Researcher: The target is a META domain-containing protein from Rhodobacterales: MKPLALAALFALPPLATACADETLTGYASGLYQLEEIDGEGFEWGATLDLSEAGRIAGQAPCNSYSAAQDAPYPWFQPGPIAATRRACLHLNGEAAFFKALSEMTLAEASGPVLILSNEAGREMVFRRSNGE

The starting minibinder is: SIKEFFGFSEKDLLEQLQFFKANQDEYDVVYIRNGEPTHILESKGDEVIIERFEGDDYAELTVSLEEFDAYLKELEEKYGQ

The two are predicted to dock like this:
């Protein structure tokens, strides 16, 4: 009959406001590498940095980028993407990356794997960079 | 105004203008909305030039760096940590 030990310890009250706002970072924190778009490998390299709640950031093939992302998990709704305008040879791959990323509406985080998807059947597969 | 020229929420603008400020010495910045580029920001001396592309419409707004920085500081005070 030891109800105290079971419930009270896991009911640590989150500090009041922080737990009401569970964005993707709360479920998939860290730096992720893009592996595939729509089942095809992505050759040029891109990252998704989810280390701060309420935003996404990272490195596209040529340029760094960031956007606000306040939707609660499992929703994914980035705001306008800001990116640098460096000239490079991989701009077509970068345009494909930004277009796909801006079209995603759902996220599924499972261990080191993060899948973004939408209702049109588009899909982006990321894996956490730390090799674990 | 800068706000009206972008048409983004002030919370989005805070993120976006901080990104420009962090990169302005080395790069122009493009803003992408719904997968399409809509604005370009660039520094030129003591001015910031904002270009906007909306369908067939092109527009340009030039502000002083001092005015830009003041607006960004206002946003940071209103929405910052």
């Amino acid at each position: 009959m030891k109800p105290l030990a079971l419930a009270a310890l896991f009911a640590l009250p989150p500090l009041a406001t922080a737990c009401a706002d569970e964005t993707l970072t709360g479920y998939a924190s860290g730096l992720y590498q893009l592996e595939e778009i729509d089942g095809e490998g992505f050759e040029w390299g891109a990252t998704l940095d989810l280390s701060e709640a309420g935003r996404i950031a990272g490195q596209a093939p040529c340029n760094s980028y960031s956007a606000a992302q306040d939707a609660p998990y499992p929703w994914f709704q980035p705001g306008p993407i800001a990116a640098t305008r460096r000239a490079c040879l991989h701009l077509n791959g970068e345009a494909a990356f930004f277009k796909a990323l801006s079209e995603m509406t759902l996220a599924e985080a499972s261990g080191p794997v993060l899948i973004l998807s939408n209702e049109a059947g588009r899909e982006m597969v990321f894996r956490r960079s730390n090799g674990e | 105004s800068i706000k009206e020229f972008f048409g983004f929420s002030e919370k989005d603008l805070l993120e976006q203008l901080q990104f420009f400020k962090a990169n302005q010495d080395e790069y122009d910045v493009v803003y992408i909305r719904n997968g399409e580029p809509t604005h370009i920001l660039e520094s030129k001396g003591d001015e910031v030039i904002i270009e906007r592309f909306e369908g067939d419409d092109y527009a340009e707004l030039t502000v002083s760096l001092e005015e830009f920085d003041a607006y960004l500081k206002e946003l940071e005070e209103k929405y910052g940590q």

Modeller: All structures and outcomes here are computed predictions, not laboratory measurements.

Researcher: The first trial is binder Asp12 to Ile, where the helical aspartate rests against target Pro80. Tell me whether predicted binding gets better or worse.

Modeller: Worse. Ile12 only grazes target Ala68 and Pro80, and binder Glu15 loses its hydrogen bond to target Ser66. Branching close to the backbone may fit poorly here. The starting design remains the template.

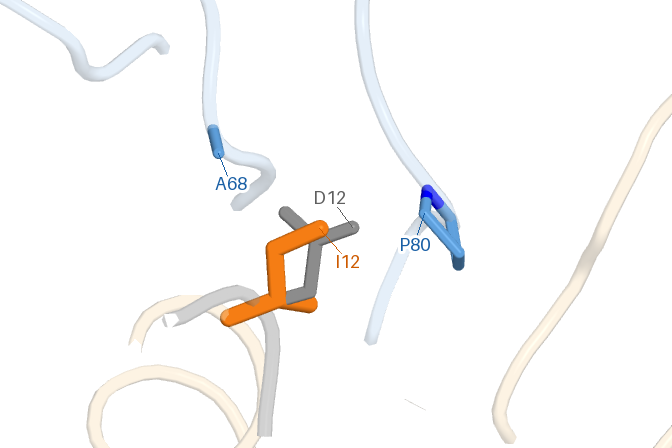
Asp12 to Ile near target Ala68 and Pro80, with the old side chain gray, the new one orange and target residues blue. Only one of the repeated predictions is pictured each time, with dashes for its possible hydrogen bonds; the text follows the consensus of the predictions, so the two can differ.

Researcher: Binder Val30, on a strand, packs against target Ala83 and pairs with its backbone. Does Val30 to Met weaken binding?

Modeller: Yes, predicted binding falls sharply. No reliable pose emerges, so contacts cannot explain it, though a long, flexible side chain might disturb the strand pairing.

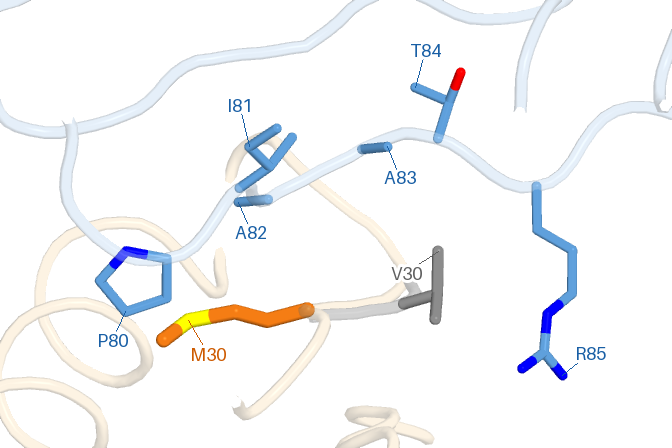
Val30 to Met beside target Pro80 through Arg85.

Researcher: Binder Val29 only brushes target Ala82 and Ala83. After Val29 to Trp, does the design bind more or less avidly?

Modeller: Less avidly, the prediction suggests. Trp29 does pack against target Ala83 and Thr84, but its bulk may strain the paired strands.

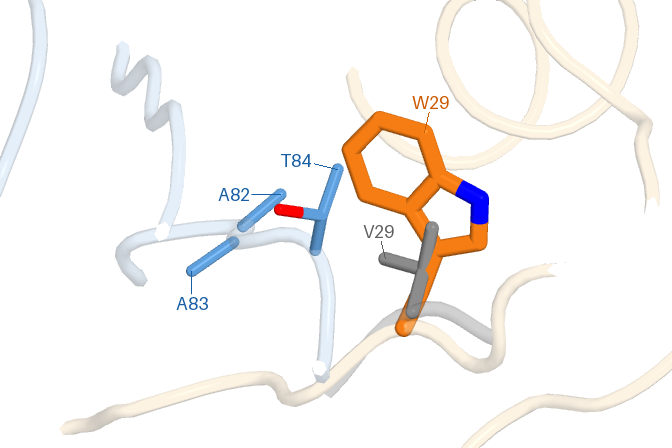
Val29 to Trp beside target Ala82, Ala83 and Thr84.

Researcher: The binder's helical Glu15 forms a salt bridge with target Arg55, hydrogen-bonds to Ser66 and touches Ala67. I'm considering ordering Glu15 to Val. Does it bind better or worse?

Modeller: Better; predicted binding improves. Val15 lies against target Arg55, Ser66, Ala67 and Ala68, while binder Gln18 gains a hydrogen bond to that arginine. A compact nonpolar group probably suits the alanine patch. This becomes the template.

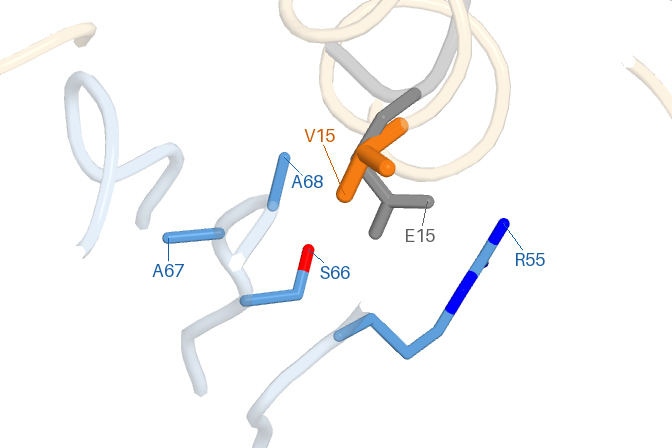
Glu15 to Val beside target Arg55 and Ser66 through Ala68.

Researcher: Tyr31, on the binder's strand, contacts target Ala82. Claim: Tyr31 to Val beats the template. Agree or disagree?

Modeller: Agree, it is predicted to bind better. Val31 hardly reaches the target, but binder Val29 and Arg33 now meet target Ala82 and Pro80, respectively. A smaller, strand-favoring residue may let its neighbors settle closer. The replacement is kept.

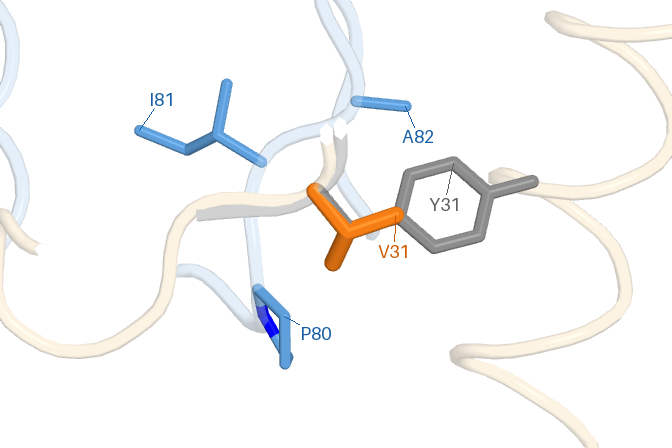
Tyr31 to Val near target Pro80, Ile81 and Ala82.

Researcher: Binder Gln24 sits in a loop without lasting target contact. Tell me whether Gln24 to Lys leaves binding better or worse.

Modeller: Better, as modelled. Lys24 has no stable partner either, and binder Val15 and Val29 lose their packing against target Arg55 and Ala82. The contacts don't explain the gain. Lys24 joins the template.

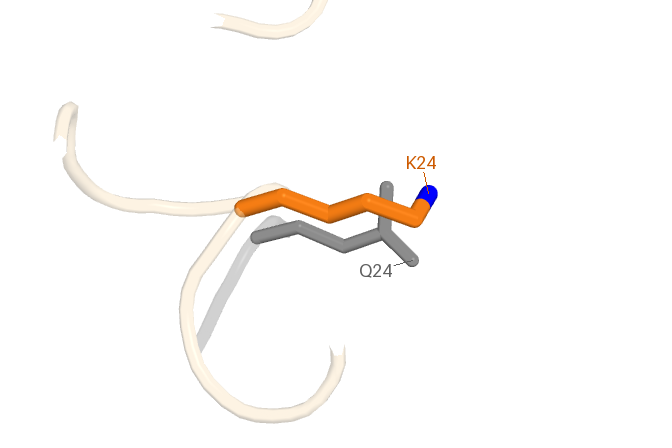
Gln24 to Lys, with no target residue close enough to draw.

Researcher: The binder's helical Phe19 lies across two target strands, at Ser64 through Ser66 and Ala82 through Thr84. Does Phe19 to Tyr weaken binding?

Modeller: Yes, the predicted loss is large. Tyr19 keeps that packing and adds hydrogen bonds to target Ser64 and the backbones of Ser64 and Thr84. Stripping water from the hydroxyl and fitting it in may cost more than those bonds return.

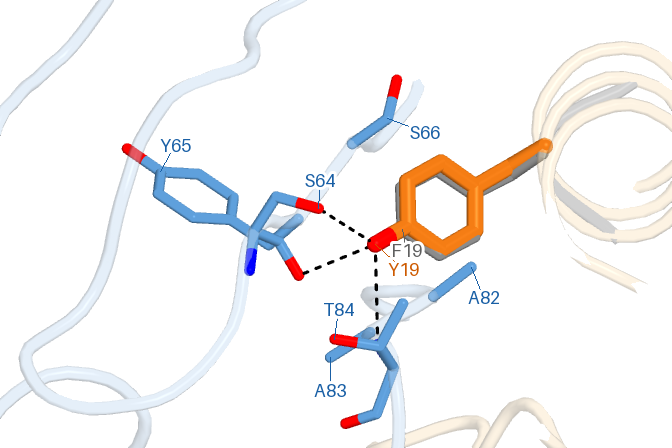
Phe19 to Tyr against target Ser64 through Ser66 and Ala82 through Thr84.

Researcher: Tyr27, in a binder loop, leans on target Thr84 and Arg86. After Tyr27 to Gln, is binding more or less avid?

Modeller: Apparently neither; computed binding looks unchanged. Gln27 touches the same residues, so the ring seems dispensable. The template keeps Tyr27.

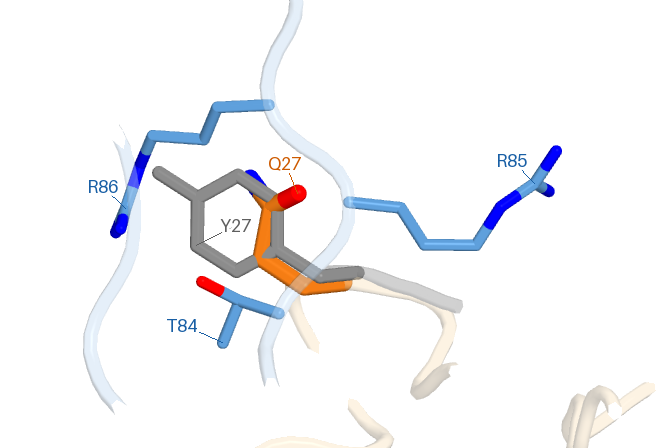
Tyr27 to Gln beside target Thr84, Arg85 and Arg86.

Researcher: Binder Ile32 pairs with the backbone of target Ile81 and contacts Phe98. If I order Ile32 to Gln, should I expect better or worse binding?

Modeller: Neither, the prediction is about the same. Gln32 retains both interactions and adds packing against target Ile81, though two hydrogen bonds disappear elsewhere. Backbone pairing may matter more here than side-chain identity. Ile32 stays.

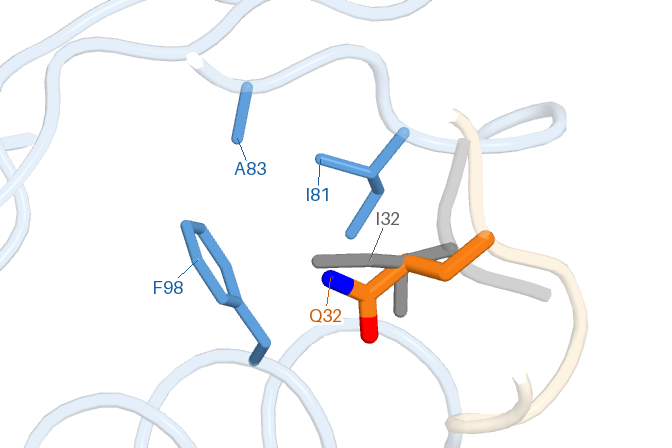
Ile32 to Gln near target Ile81, Ala83 and Phe98.

Researcher: The binder's helical Lys11 makes a salt bridge with target Asp70. Claim: Lys11 to Arg gives a better binder. Agree or disagree?

Modeller: Disagree; predicted binding is about equal. Arg11 only skims target Ala68 and Asp70, suggesting that the bridge contributes little. Lys11 is retained.

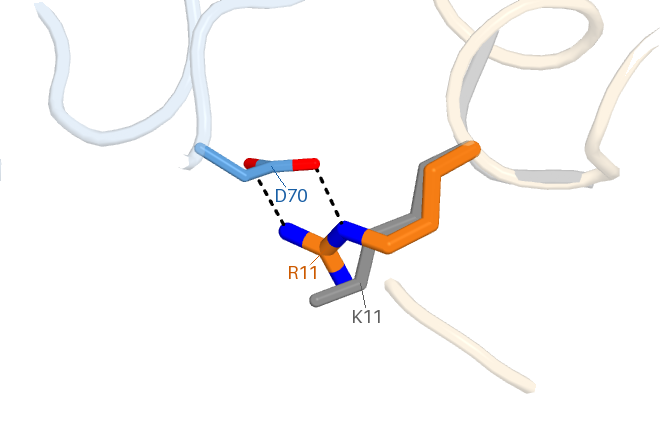
Lys11 to Arg near target Asp70.

Researcher: Binder Val15 sits against target Ser66, Ala67 and Ala68. Tell me whether Val15 to Gln binds better or worse than the template.

Modeller: Far worse, by prediction. Gln15 hydrogen-bonds to the side chain and backbone of target Ser66, but binder Gln18 loses its bond to target Arg55. As with glutamate, a longer polar side chain seems ill suited to this patch.

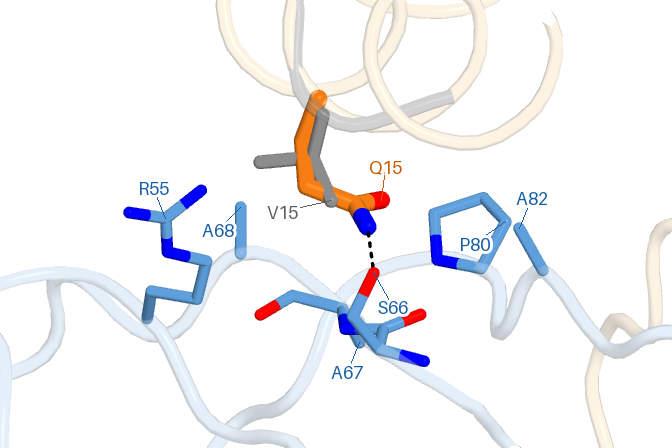
Val15 to Gln near target Arg55, Ser66, Ala67 and Ala68.

Researcher: Back to binder Ile32, which contacts target Ile81 and Phe98. Does Ile32 to Leu weaken binding?

Modeller: No, modelled binding looks unaffected. Leu32 preserves the backbone pairing and packs against both residues, as glutamine does, which again suggests a tolerant position. The template is unchanged.

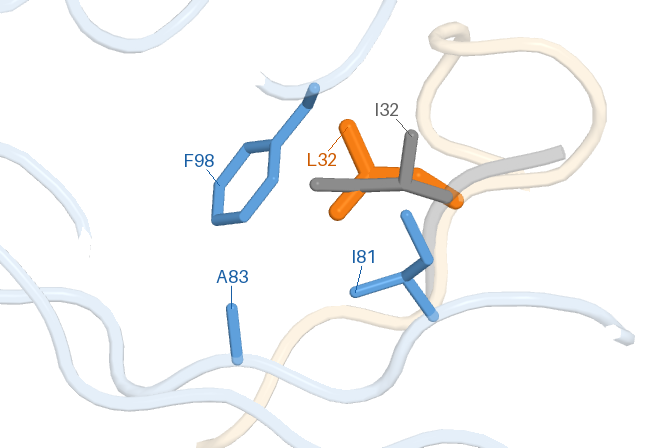
Ile32 to Leu near target Ile81, Ala83 and Phe98.

Researcher: The binder's helical Gln16 hydrogen-bonds to the backbone of target Pro80 and touches Ala82. After Gln16 to Tyr, does the design bind more or less avidly?

Modeller: Less avidly, according to the prediction. Tyr16 keeps both interactions, but binder Asp12 loses its packing against target Pro80, and binder Gly35 its hydrogen bond to target Ser102. The ring may push other parts of the interface out of place.

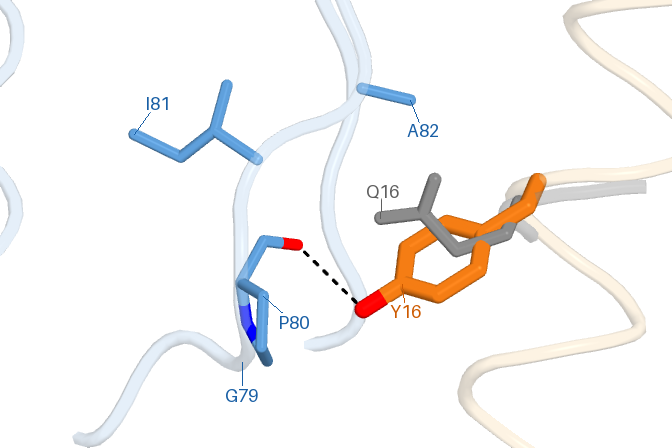
Gln16 to Tyr beside target Gly79 through Ala82.

Researcher: Binder Asp12 still rests on target Pro80 in the template. I'm deciding whether to order Asp12 to Trp. Better or worse?

Modeller: Neither; expected binding is about the same. Trp12 covers target Gly79 and Pro80, while binder Gln16 loses its bond to that proline's backbone, perhaps an even trade. Isoleucine's problem may therefore be shape rather than size or lost charge, although the templates differ. Asp12 stays.

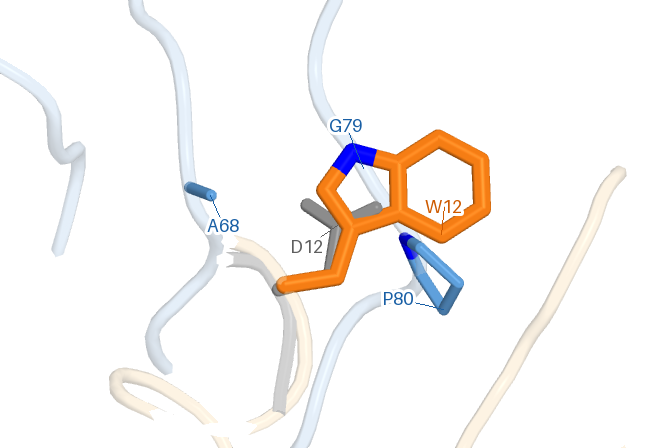
Asp12 to Trp near target Ala68, Gly79 and Pro80.

Researcher: Binder Val30 pairs with target Ala83 and now packs against both it and Arg85. Claim: Val30 to Leu improves on the template. Agree or disagree?

Modeller: Disagree; they are predicted to be about equal. Leu30 keeps the backbone bond and the contact with target Arg85, but no longer packs against Ala83. Some extra volume seems acceptable, so methionine's reach or flexibility may be what hurts on the starting template. Val30 remains.

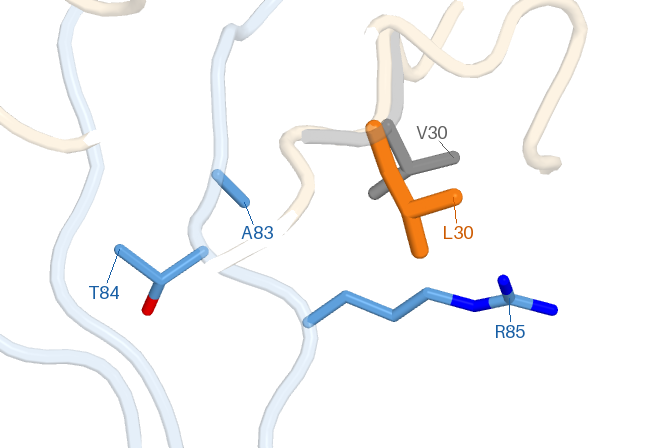
Val30 to Leu beside target Ala83, Thr84 and Arg85.

Researcher: Arg33, on the binder's strand, lies against target Pro80. Tell me whether Arg33 to Met leaves binding better or worse.

Modeller: Neither; computed binding looks about equal. Met33 meets the same proline, so the contact probably depends on the nonpolar stretch of the side chain rather than its charge. The replacement is not carried forward.

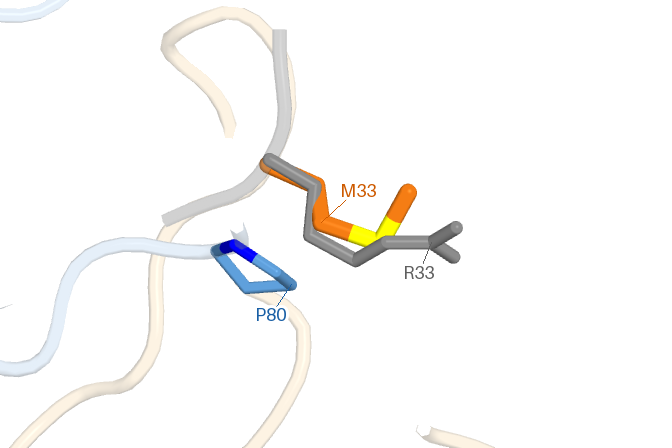
Arg33 to Met beside target Pro80.

Researcher: Which design ranks best overall?

Modeller: The one combining Glu15 to Val, Tyr31 to Val and Gln24 to Lys. It is predicted to bind far better than the start, with a confidently modelled interface: SIKEFFGFSEKDLLVQLQFFKANKDEYDVVVIRNGEPTHILESKGDEVIIERFEGDDYAELTVSLEEFDAYLKELEEKYGQ

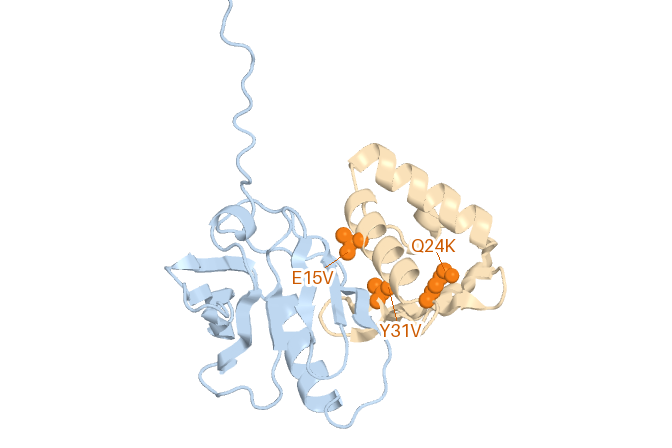
The final complex, with the target pale blue, the binder pale orange and side chains that differ from the start as orange spheres.

Researcher: What does this target want from a binder?

Modeller: The predictions favor a helix laid across the target's strands, alongside backbone pairing from binder Asp28, Val30 and Ile32 to target Arg85, Ala83 and Ile81. On the binder's helix, they favor compact, nonpolar valine at 15, glutamine at 16 reaching the target's backbone, and phenylalanine at 19, with Gln18 bonding to target Arg55. On the binder's strand, they favor valine or leucine at 30 and small side chains at 29 and 31. Lysine is preferred at loop position 24, for unclear reasons, while positions 11, 27, 32 and 33 tolerate the replacements tried.

In the binder, the predictions argue against isoleucine at 12, long polar residues at 15, tyrosine at 16, 19 or 31, tryptophan at 29 and methionine at 30. At positions 15 and 19 especially, they favor well-fitted nonpolar packing over additional hydrogen bonds.